The target is ribonuclease VapC from Verrucomicrobiota.

Target sequence: MILDTCALLWLPSGDPRLTPQARERLAAERTVSFCAISAFEIALKVRDRKLELPLPPARWVRAMVDHYGLTEIPLDAELCAAAAALPPYHRDPADRFIIAAAQRLRLPVVTVDQRFAAYGVELVH

Starting nanobody, numbered sequentially along the chain: EVQLVESGGGLVQPGGSLRLSCAASGFTSRINSMAWFRQAPGKEREFVAESYRRGYIEYGASVVGRFTMSRDDSKNTVYLQMNSLRAEDTAVYYCAAVTFTVSGRIEEYWGQGTLVTVSS

Here is the predicted structure of the unmutated complex.
Amino acid sequence: MILDTCALLWLPSGDPRLTPQARERLAAERTVSFCAISAFEIALKVRDRKLELPLPPARWVRAMVDHYGLTEIPLDAELCAAAAALPPYHRDPADRFIIAAAQRLRLPVVTVDQRFAAYGVELVH
Amino acid sequence: EVQLVESGGGLVQPGGSLRLSCAASGFTSRINSMAWFRQAPGKEREFVAESYRRGYIEYGASVVGRFTMSRDDSKNTVYLQMNSLRAEDTAVYYCAAVTFTVSGRIEEYWGQGTLVTVSS
């Protein structure tokens, strides 16, 4: 199961947009992942003052990885090329990396963004 | 009452060694990580090292290979072994701890600091 950027942010906050059902399914999963592009997106939002975190972005991400036992999905050239080649149903570059990762790994995505489903990705929300 | 108490600071000559300790007490939540930061006069606080519960340890680029962080979970204490000390290591060294509350909220706590002076 792959967390999108919003789901990653909601996980420690108790935000109800990450539903009780999604939280229960995450707790039952052996492996919960996030795409490295989410760390970049979070750092940009903090830089642009659109997001406040209790720690600097790099430390925050490491704390999340350690606490929840998350697996980081790295960006490689094949993933970047796949994200660029996606049909234009969803134009956000960060989300396209997450979609491409989900397609490659055949994993569902924890997201409230219904546009992910257009790529044949199972959604958890 | 939550407390982080640093100790072991002092005056040391260049090339010398020093060992810092940080004892944590009063925490009701599990400590996720403990870290060392330092601040020299007129400079911003600099990351030194951080130890996580799952065993990952990260070091700042300026101290890699010279400093070693360790911990004793039975005492809720972390240590910083500082070797090959240089004048630029002169700073107040701060201990920090990161916790996750039951609701998942991240909290950060800081100690008062201990002064390390590297001088002839």

All structures and changes in binding described here are computed predictions, not laboratory measurements.

Trial 1. Is the mutation N32P, in the binder's CDR1, likely to harm binding?

Result: Yes, it is predicted to be very harmful. Binder Asn32 makes a hydrogen bond to Asp66 on a target helix. With proline there, no reliable bound arrangement emerges. Proline cannot donate a hydrogen bond and restricts the backbone, so it may both remove the contact and distort the loop. The starting design stays.

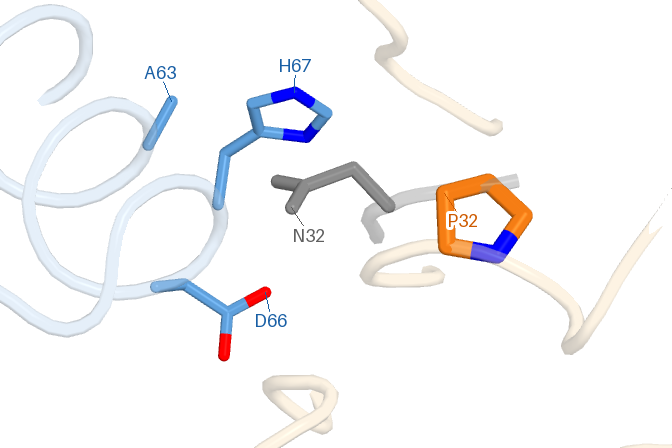
N32P near target Ala63, Asp66 and His67, with the old side chain in gray, the new one in orange and target residues in blue. Dashes in these pictures mark polar contacts in a single prediction; only those that persist from model to model count as bonds in the text.

Trial 2. How is the Y56R variant, changed in CDR2, predicted to bind compared with the starting design?

Result: It is predicted to bind more tightly. Binder Tyr56 lies against target Arg62, and its replacement puts a positive charge beside that arginine, which would normally be unfavorable. However, binder Glu58 now packs against Arg62 too. That contact may offset the repulsion, though the explanation is uncertain. Y56R is carried forward.

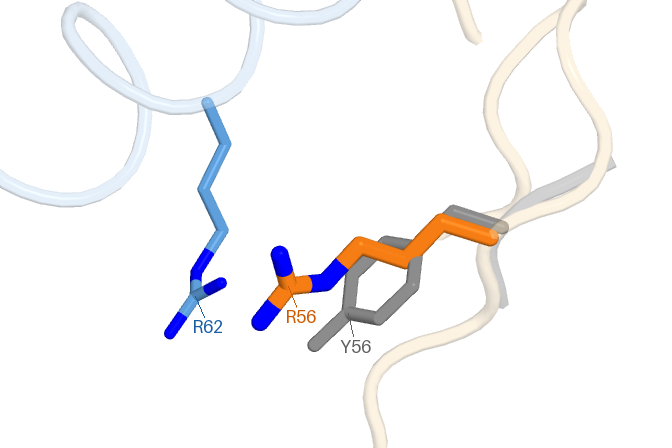
Y56R beside target Arg62.

Trial 3. Is the nanobody expected to be a worse binder after R56K than the best design so far?

Result: Yes, it is expected to bind worse. Lysine keeps the charge but, unlike binder Arg56, does not stay in contact with the target. Binder Glu58 no longer packs on target Arg62, and binder Arg54 loses its hydrogen bond to the backbone of target His67. Positive charge alone therefore seems not to explain arginine's benefit, which may come from how it arranges its neighbors. Arg56 stays.

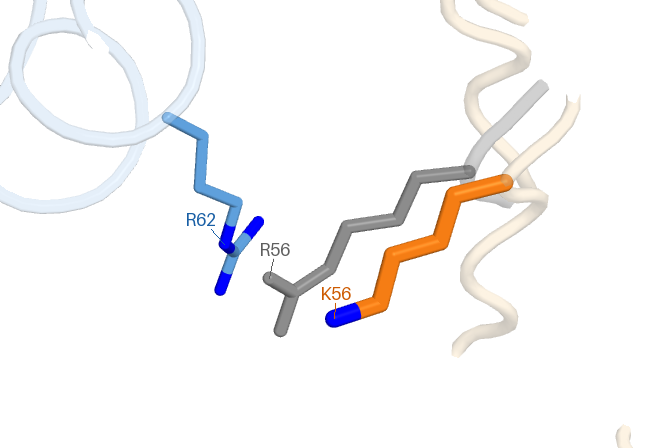
R56K with target Arg62.

Trial 4. Is G104Y, in CDR3, likely to strengthen binding?

Result: No, it probably weakens it. Binder Gly104 only grazes target Pro12, whereas tyrosine rests against target Pro12, Ser13 and Gly14, and binder Phe100 gains contact with target Tyr68. The added contacts do not account for the decline. One possibility is that the loop needs a backbone shape that glycine adopts more easily. Gly104 stays.

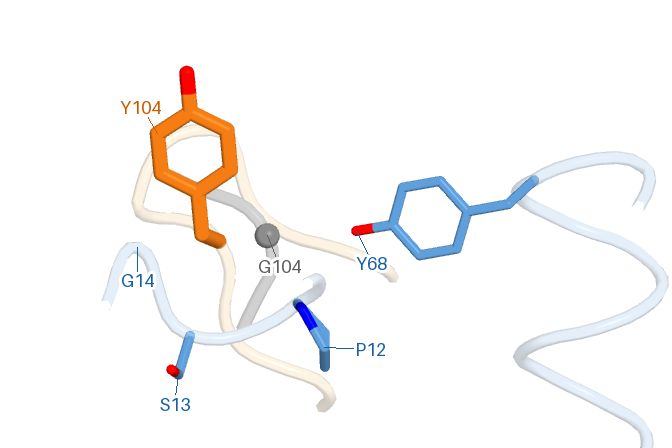
G104Y among target Pro12, Ser13, Gly14 and Tyr68.

Trial 5. Is the Y52F variant, changed in CDR2, predicted to be a stronger binder than the best design so far?

Result: No, it is predicted to be weaker. The mutation removes only the hydroxyl of binder Tyr52, and either ring packs against target Arg62 and Asp66. The hydroxyl may suit these charged surroundings in this design, but the unchanged contacts offer no clear explanation. The mutation is not kept.

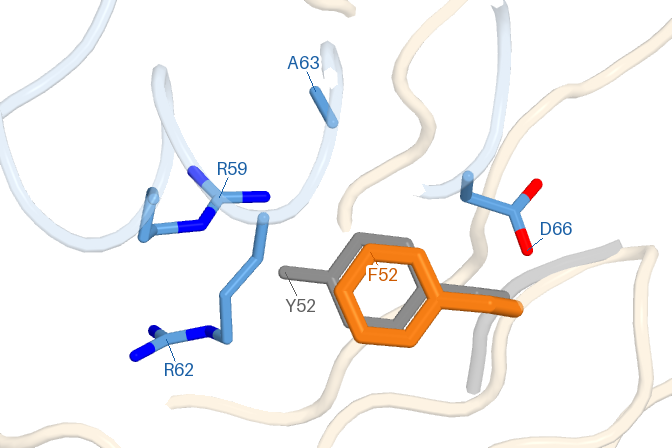
Y52F near target Arg59, Arg62, Ala63 and Asp66.

Trial 6. What is the predicted consequence of Y52L together with R56K for target engagement?

Result: Engagement is probably much weaker. Binder Leu52 still touches target Arg62 and Asp66, while Lys56 again has no lasting contact. Binder Glu50 gains a salt bridge to target Arg62, but binder Arg54 loses its hydrogen bond to the target His67 backbone. R56K alone gives a smaller setback, which suggests that leucine adds to the cost, perhaps because a branched side chain fits here less well than a flat ring. Neither mutation is kept.

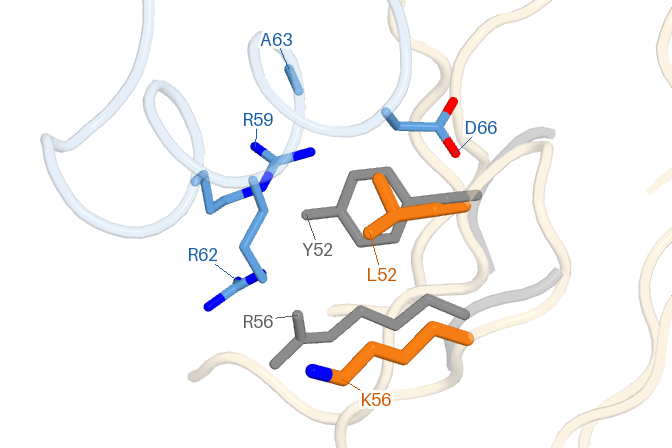
Y52L and R56K near target Arg59, Arg62, Ala63 and Asp66.

Trial 7. Is S29F, in CDR1, likely to be harmful to binding?

Result: Yes, the predicted harm is large. Neither serine nor phenylalanine at binder position 29 makes consistent contact with the target, so direct contacts cannot explain it. A bulky, hydrophobic ring in place of a small polar group might reshape CDR1. Ser29 stays.

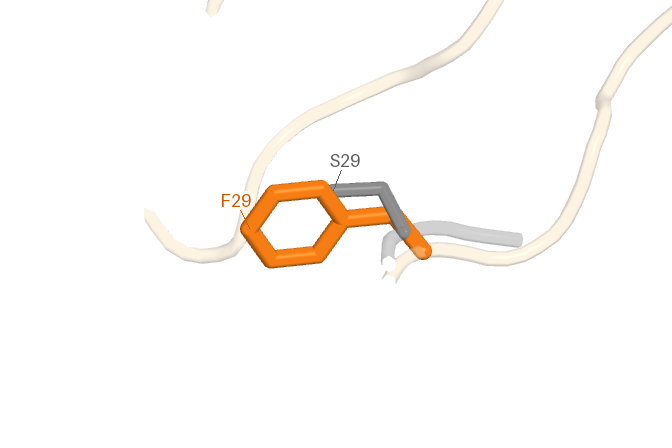
S29F, with no target residue close enough to be drawn.

Trial 8. How is the S103D variant, changed in CDR3, expected to bind compared with the best design so far?

Result: It is expected to bind about equally well. Binder residue 103 just brushes target Pro12, whether it is serine or aspartate. The new negative charge finds no partner on the target and apparently costs little at the edge of the interface. Ser103 stays.

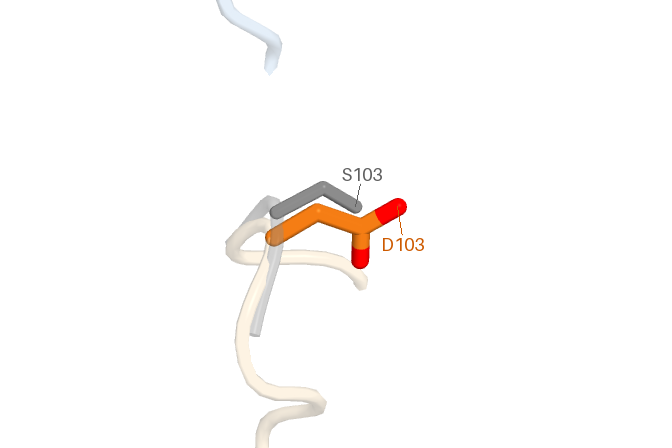
S103D, with no target residue near enough to appear.

Trial 9. Is the nanobody predicted to be a worse binder after E108V, in CDR3, than the best design so far?

Result: No, it is predicted to bind better. Binder Glu108 forms a salt bridge with target Arg59 but also lies against the hydrophobic Leu55 in a target loop. Valine gives up the salt bridge and packs on both Pro54 and Leu55. A nonpolar side chain plausibly suits this patch better than a charged one that must shed water to sit there.

Other contacts shift too. The binder's framework Phe37 now meets target Leu55 and Pro56, and binder Asn32 forms a hydrogen bond to target His67. Binder Arg54 loses its contacts with target Asp66 and the His67 backbone. E108V is carried forward alongside Y56R.

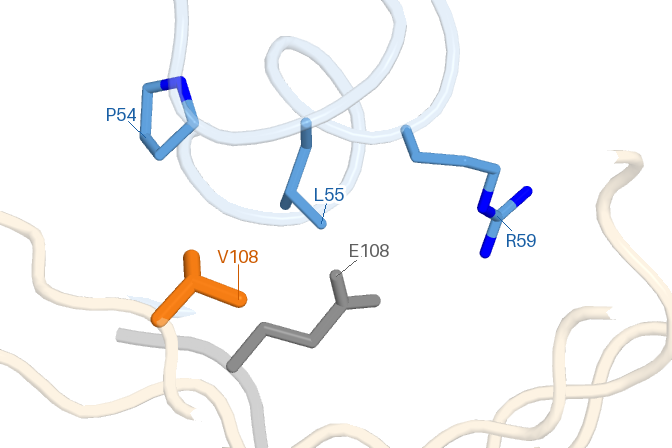
E108V beside target Pro54, Leu55 and Arg59.

Trial 10. Is I106L, in CDR3, likely to strengthen binding?

Result: No, it is probably neutral. Both residues make a backbone-to-backbone hydrogen bond with target Pro12, but the side chain's packing moves from Pro12 to target Pro54. Binder Asn32 loses its bond to target His67, and binder Arg105 comes away from Pro12. The preserved backbone bond and similar hydrophobic bulk may be why so little changes overall. Ile106 stays.

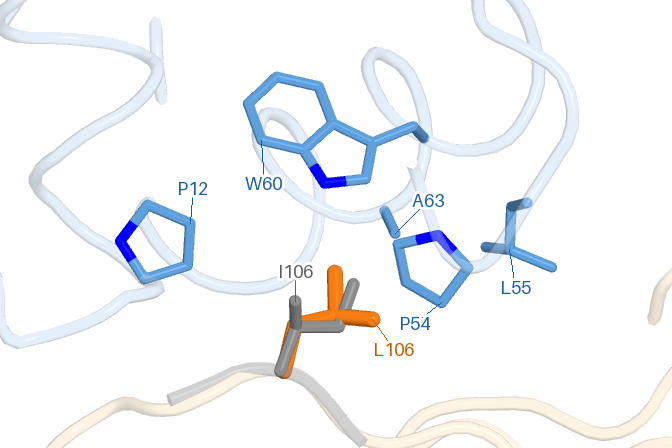
I106L among target Pro12, Pro54, Leu55, Trp60 and Ala63.

Trial 11. Is the variant with both Y52F and R56N a stronger predicted binder than the best design so far?

Result: Yes, it is predicted to be stronger. In the design carrying Val108, binder Tyr52 makes a hydrogen bond to target Arg59 and packs on Asp66. Phe52 gives up that bond and packs on both Arg62 and Asp66. Binder Arg56 has a salt bridge to target Asp66 but sits close to the like-charged Arg62, whereas the neutral Asn56 touches Arg62 only lightly. The binder's framework Trp110 also gains contact with target Leu55.

Relief of charge repulsion and added hydrophobic packing could both contribute, but neither mutation can be credited alone. Y52F is unfavorable by itself in trial 5, so its effect may depend on the surrounding residues, or R56N may outweigh it. Both mutations are carried forward.

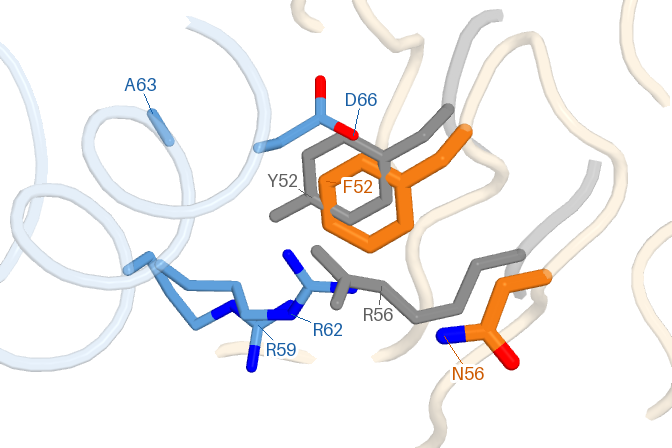
Y52F and R56N near target Arg59, Arg62, Ala63 and Asp66.

Trial 12. What do F52P and V108I together predict for target engagement?

Result: Engagement is probably far weaker. Binder Pro52 keeps contact with target Arg62 but not Asp66, while Ile108 covers target Pro54 and Leu55 as valine does. Binder Asn56 gains a hydrogen bond involving the backbone with target Arg62. However, binder Asn32, Phe37 and Trp110 lose their contacts with target His67, Arg59 and Leu55, respectively. Proline is the likelier cause, since it removes the aromatic ring and constrains CDR2, but the two effects are not separated. Neither mutation is kept.

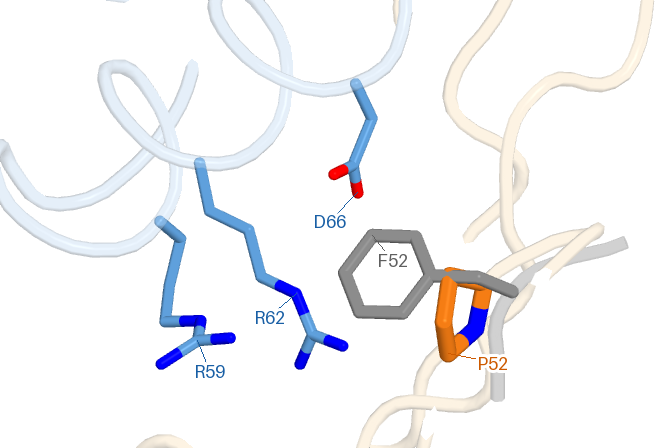
The F52P mutation near target Arg59, Arg62 and Asp66.

Trial 13. Is N56D, in CDR2, likely to harm binding?

Result: No, it is likely neutral. Where binder Asn56 makes only slight contact with target Arg62, aspartate forms a salt bridge. The charges match, but the cost of pulling them from water may cancel the gain, and binder Glu58 already pairs with that arginine. Asn56 stays.

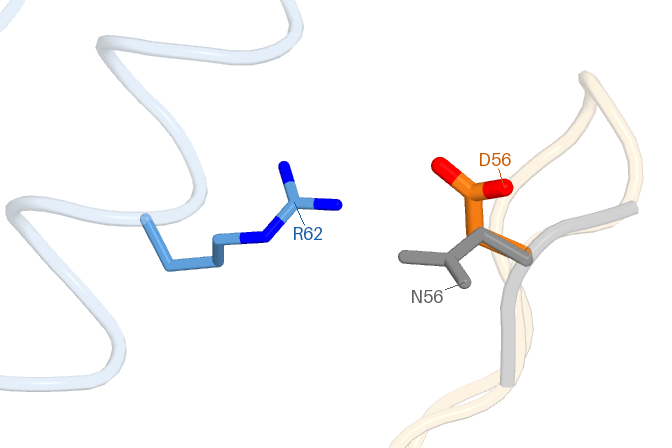
N56D beside target Arg62.

Trial 14. How is the E58W variant, changed in CDR2, predicted to bind compared with the best design so far?

Result: It is predicted to bind more weakly. Binder Glu58 forms salt bridges with target Arg59 and Arg62 and also packs against Arg62. Tryptophan retains only the packing. The contacts of binder Asn32 with target His67, Phe37 with Arg59 and Trp110 with Leu55 disappear as well. An acid that reaches both arginines seems to serve this spot better than a large ring. Glu58 stays.

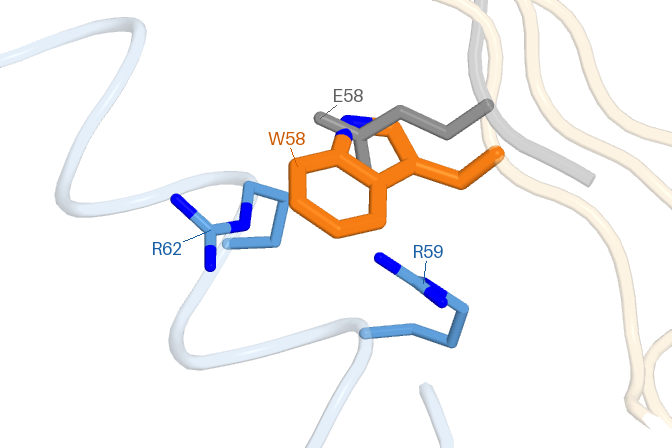
E58W beside target Arg59 and Arg62.

Trial 15. Is I106L, now made alongside Phe52 and Asn56, expected to give a worse binder than the best design so far?

Result: No, it is expected to bind about the same. As in trial 10, the backbone hydrogen bond to target Pro12 persists while the side chain trades Pro12 for target Pro54. The position appears to accept either hydrophobic isomer. Ile106 stays.

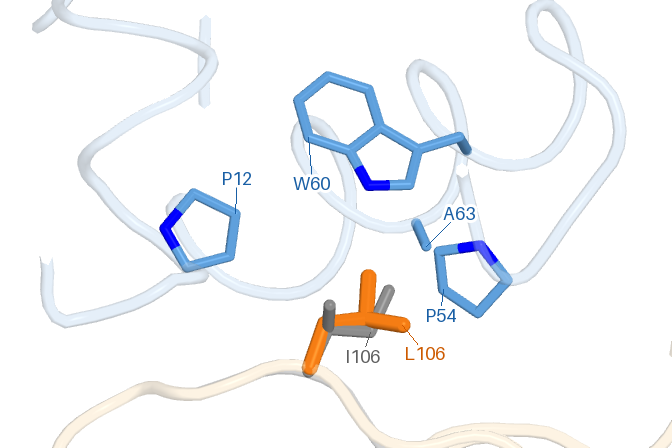
I106L among target Pro12, Pro54, Trp60 and Ala63.

The best design overall is the one from trial 11, which differs from the start by Y52F, Y56N and E108V. It is predicted to bind far better than the starting nanobody, and its interface is modelled with confidence.

Final sequence: EVQLVESGGGLVQPGGSLRLSCAASGFTSRINSMAWFRQAPGKEREFVAESFRRGNIEYGASVVGRFTMSRDDSKNTVYLQMNSLRAEDTAVYYCAAVTFTVSGRIEVYWGQGTLVTVSS

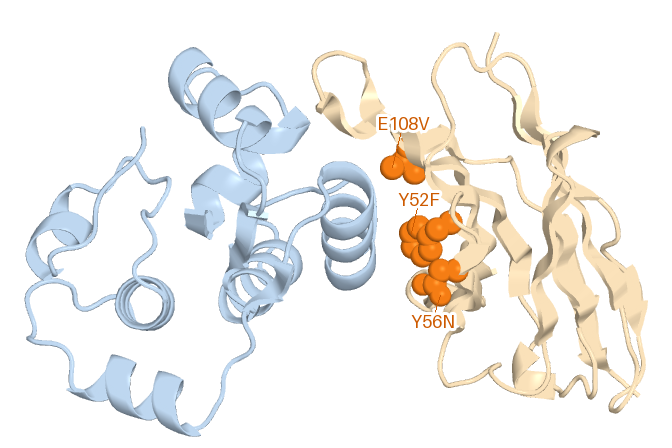
The whole final complex, with the target in pale blue, the binder in pale orange and the side chains that differ from the start as orange spheres.

The predictions favor a binder that covers the target's Pro54, Leu55 and Pro56 loop with hydrophobic side chains. Binder Phe37, Val98, Val108 and Trp110 do this, and valine at 108 is preferred to glutamate even at the price of a salt bridge. On the adjoining helix, target Arg59 and Arg62 are met by the acids Glu50 and Glu58 of the binder, with Phe37 and Phe47 packing against Arg59. An extra acid at binder position 56 brings no clear gain over asparagine.

Along the same helix, the favored designs place an aromatic ring at binder position 52 against target Arg62 and Asp66. Binder Phe100 lies on target Ala63, His67 and Tyr68, and binder Asn32 makes a hydrogen bond to His67. CDR3 also holds target Pro12 through the backbone of position 106, where isoleucine and leucine serve about equally.

The predictions argue against proline at binder position 32, lysine in place of arginine at 56, and bulky rings at 29, 58 and 104. Leucine and proline at 52 also look risky, though each appears only with another mutation. Throughout, they favor side chains that suit the local chemistry and loop shape over those that simply add contacts.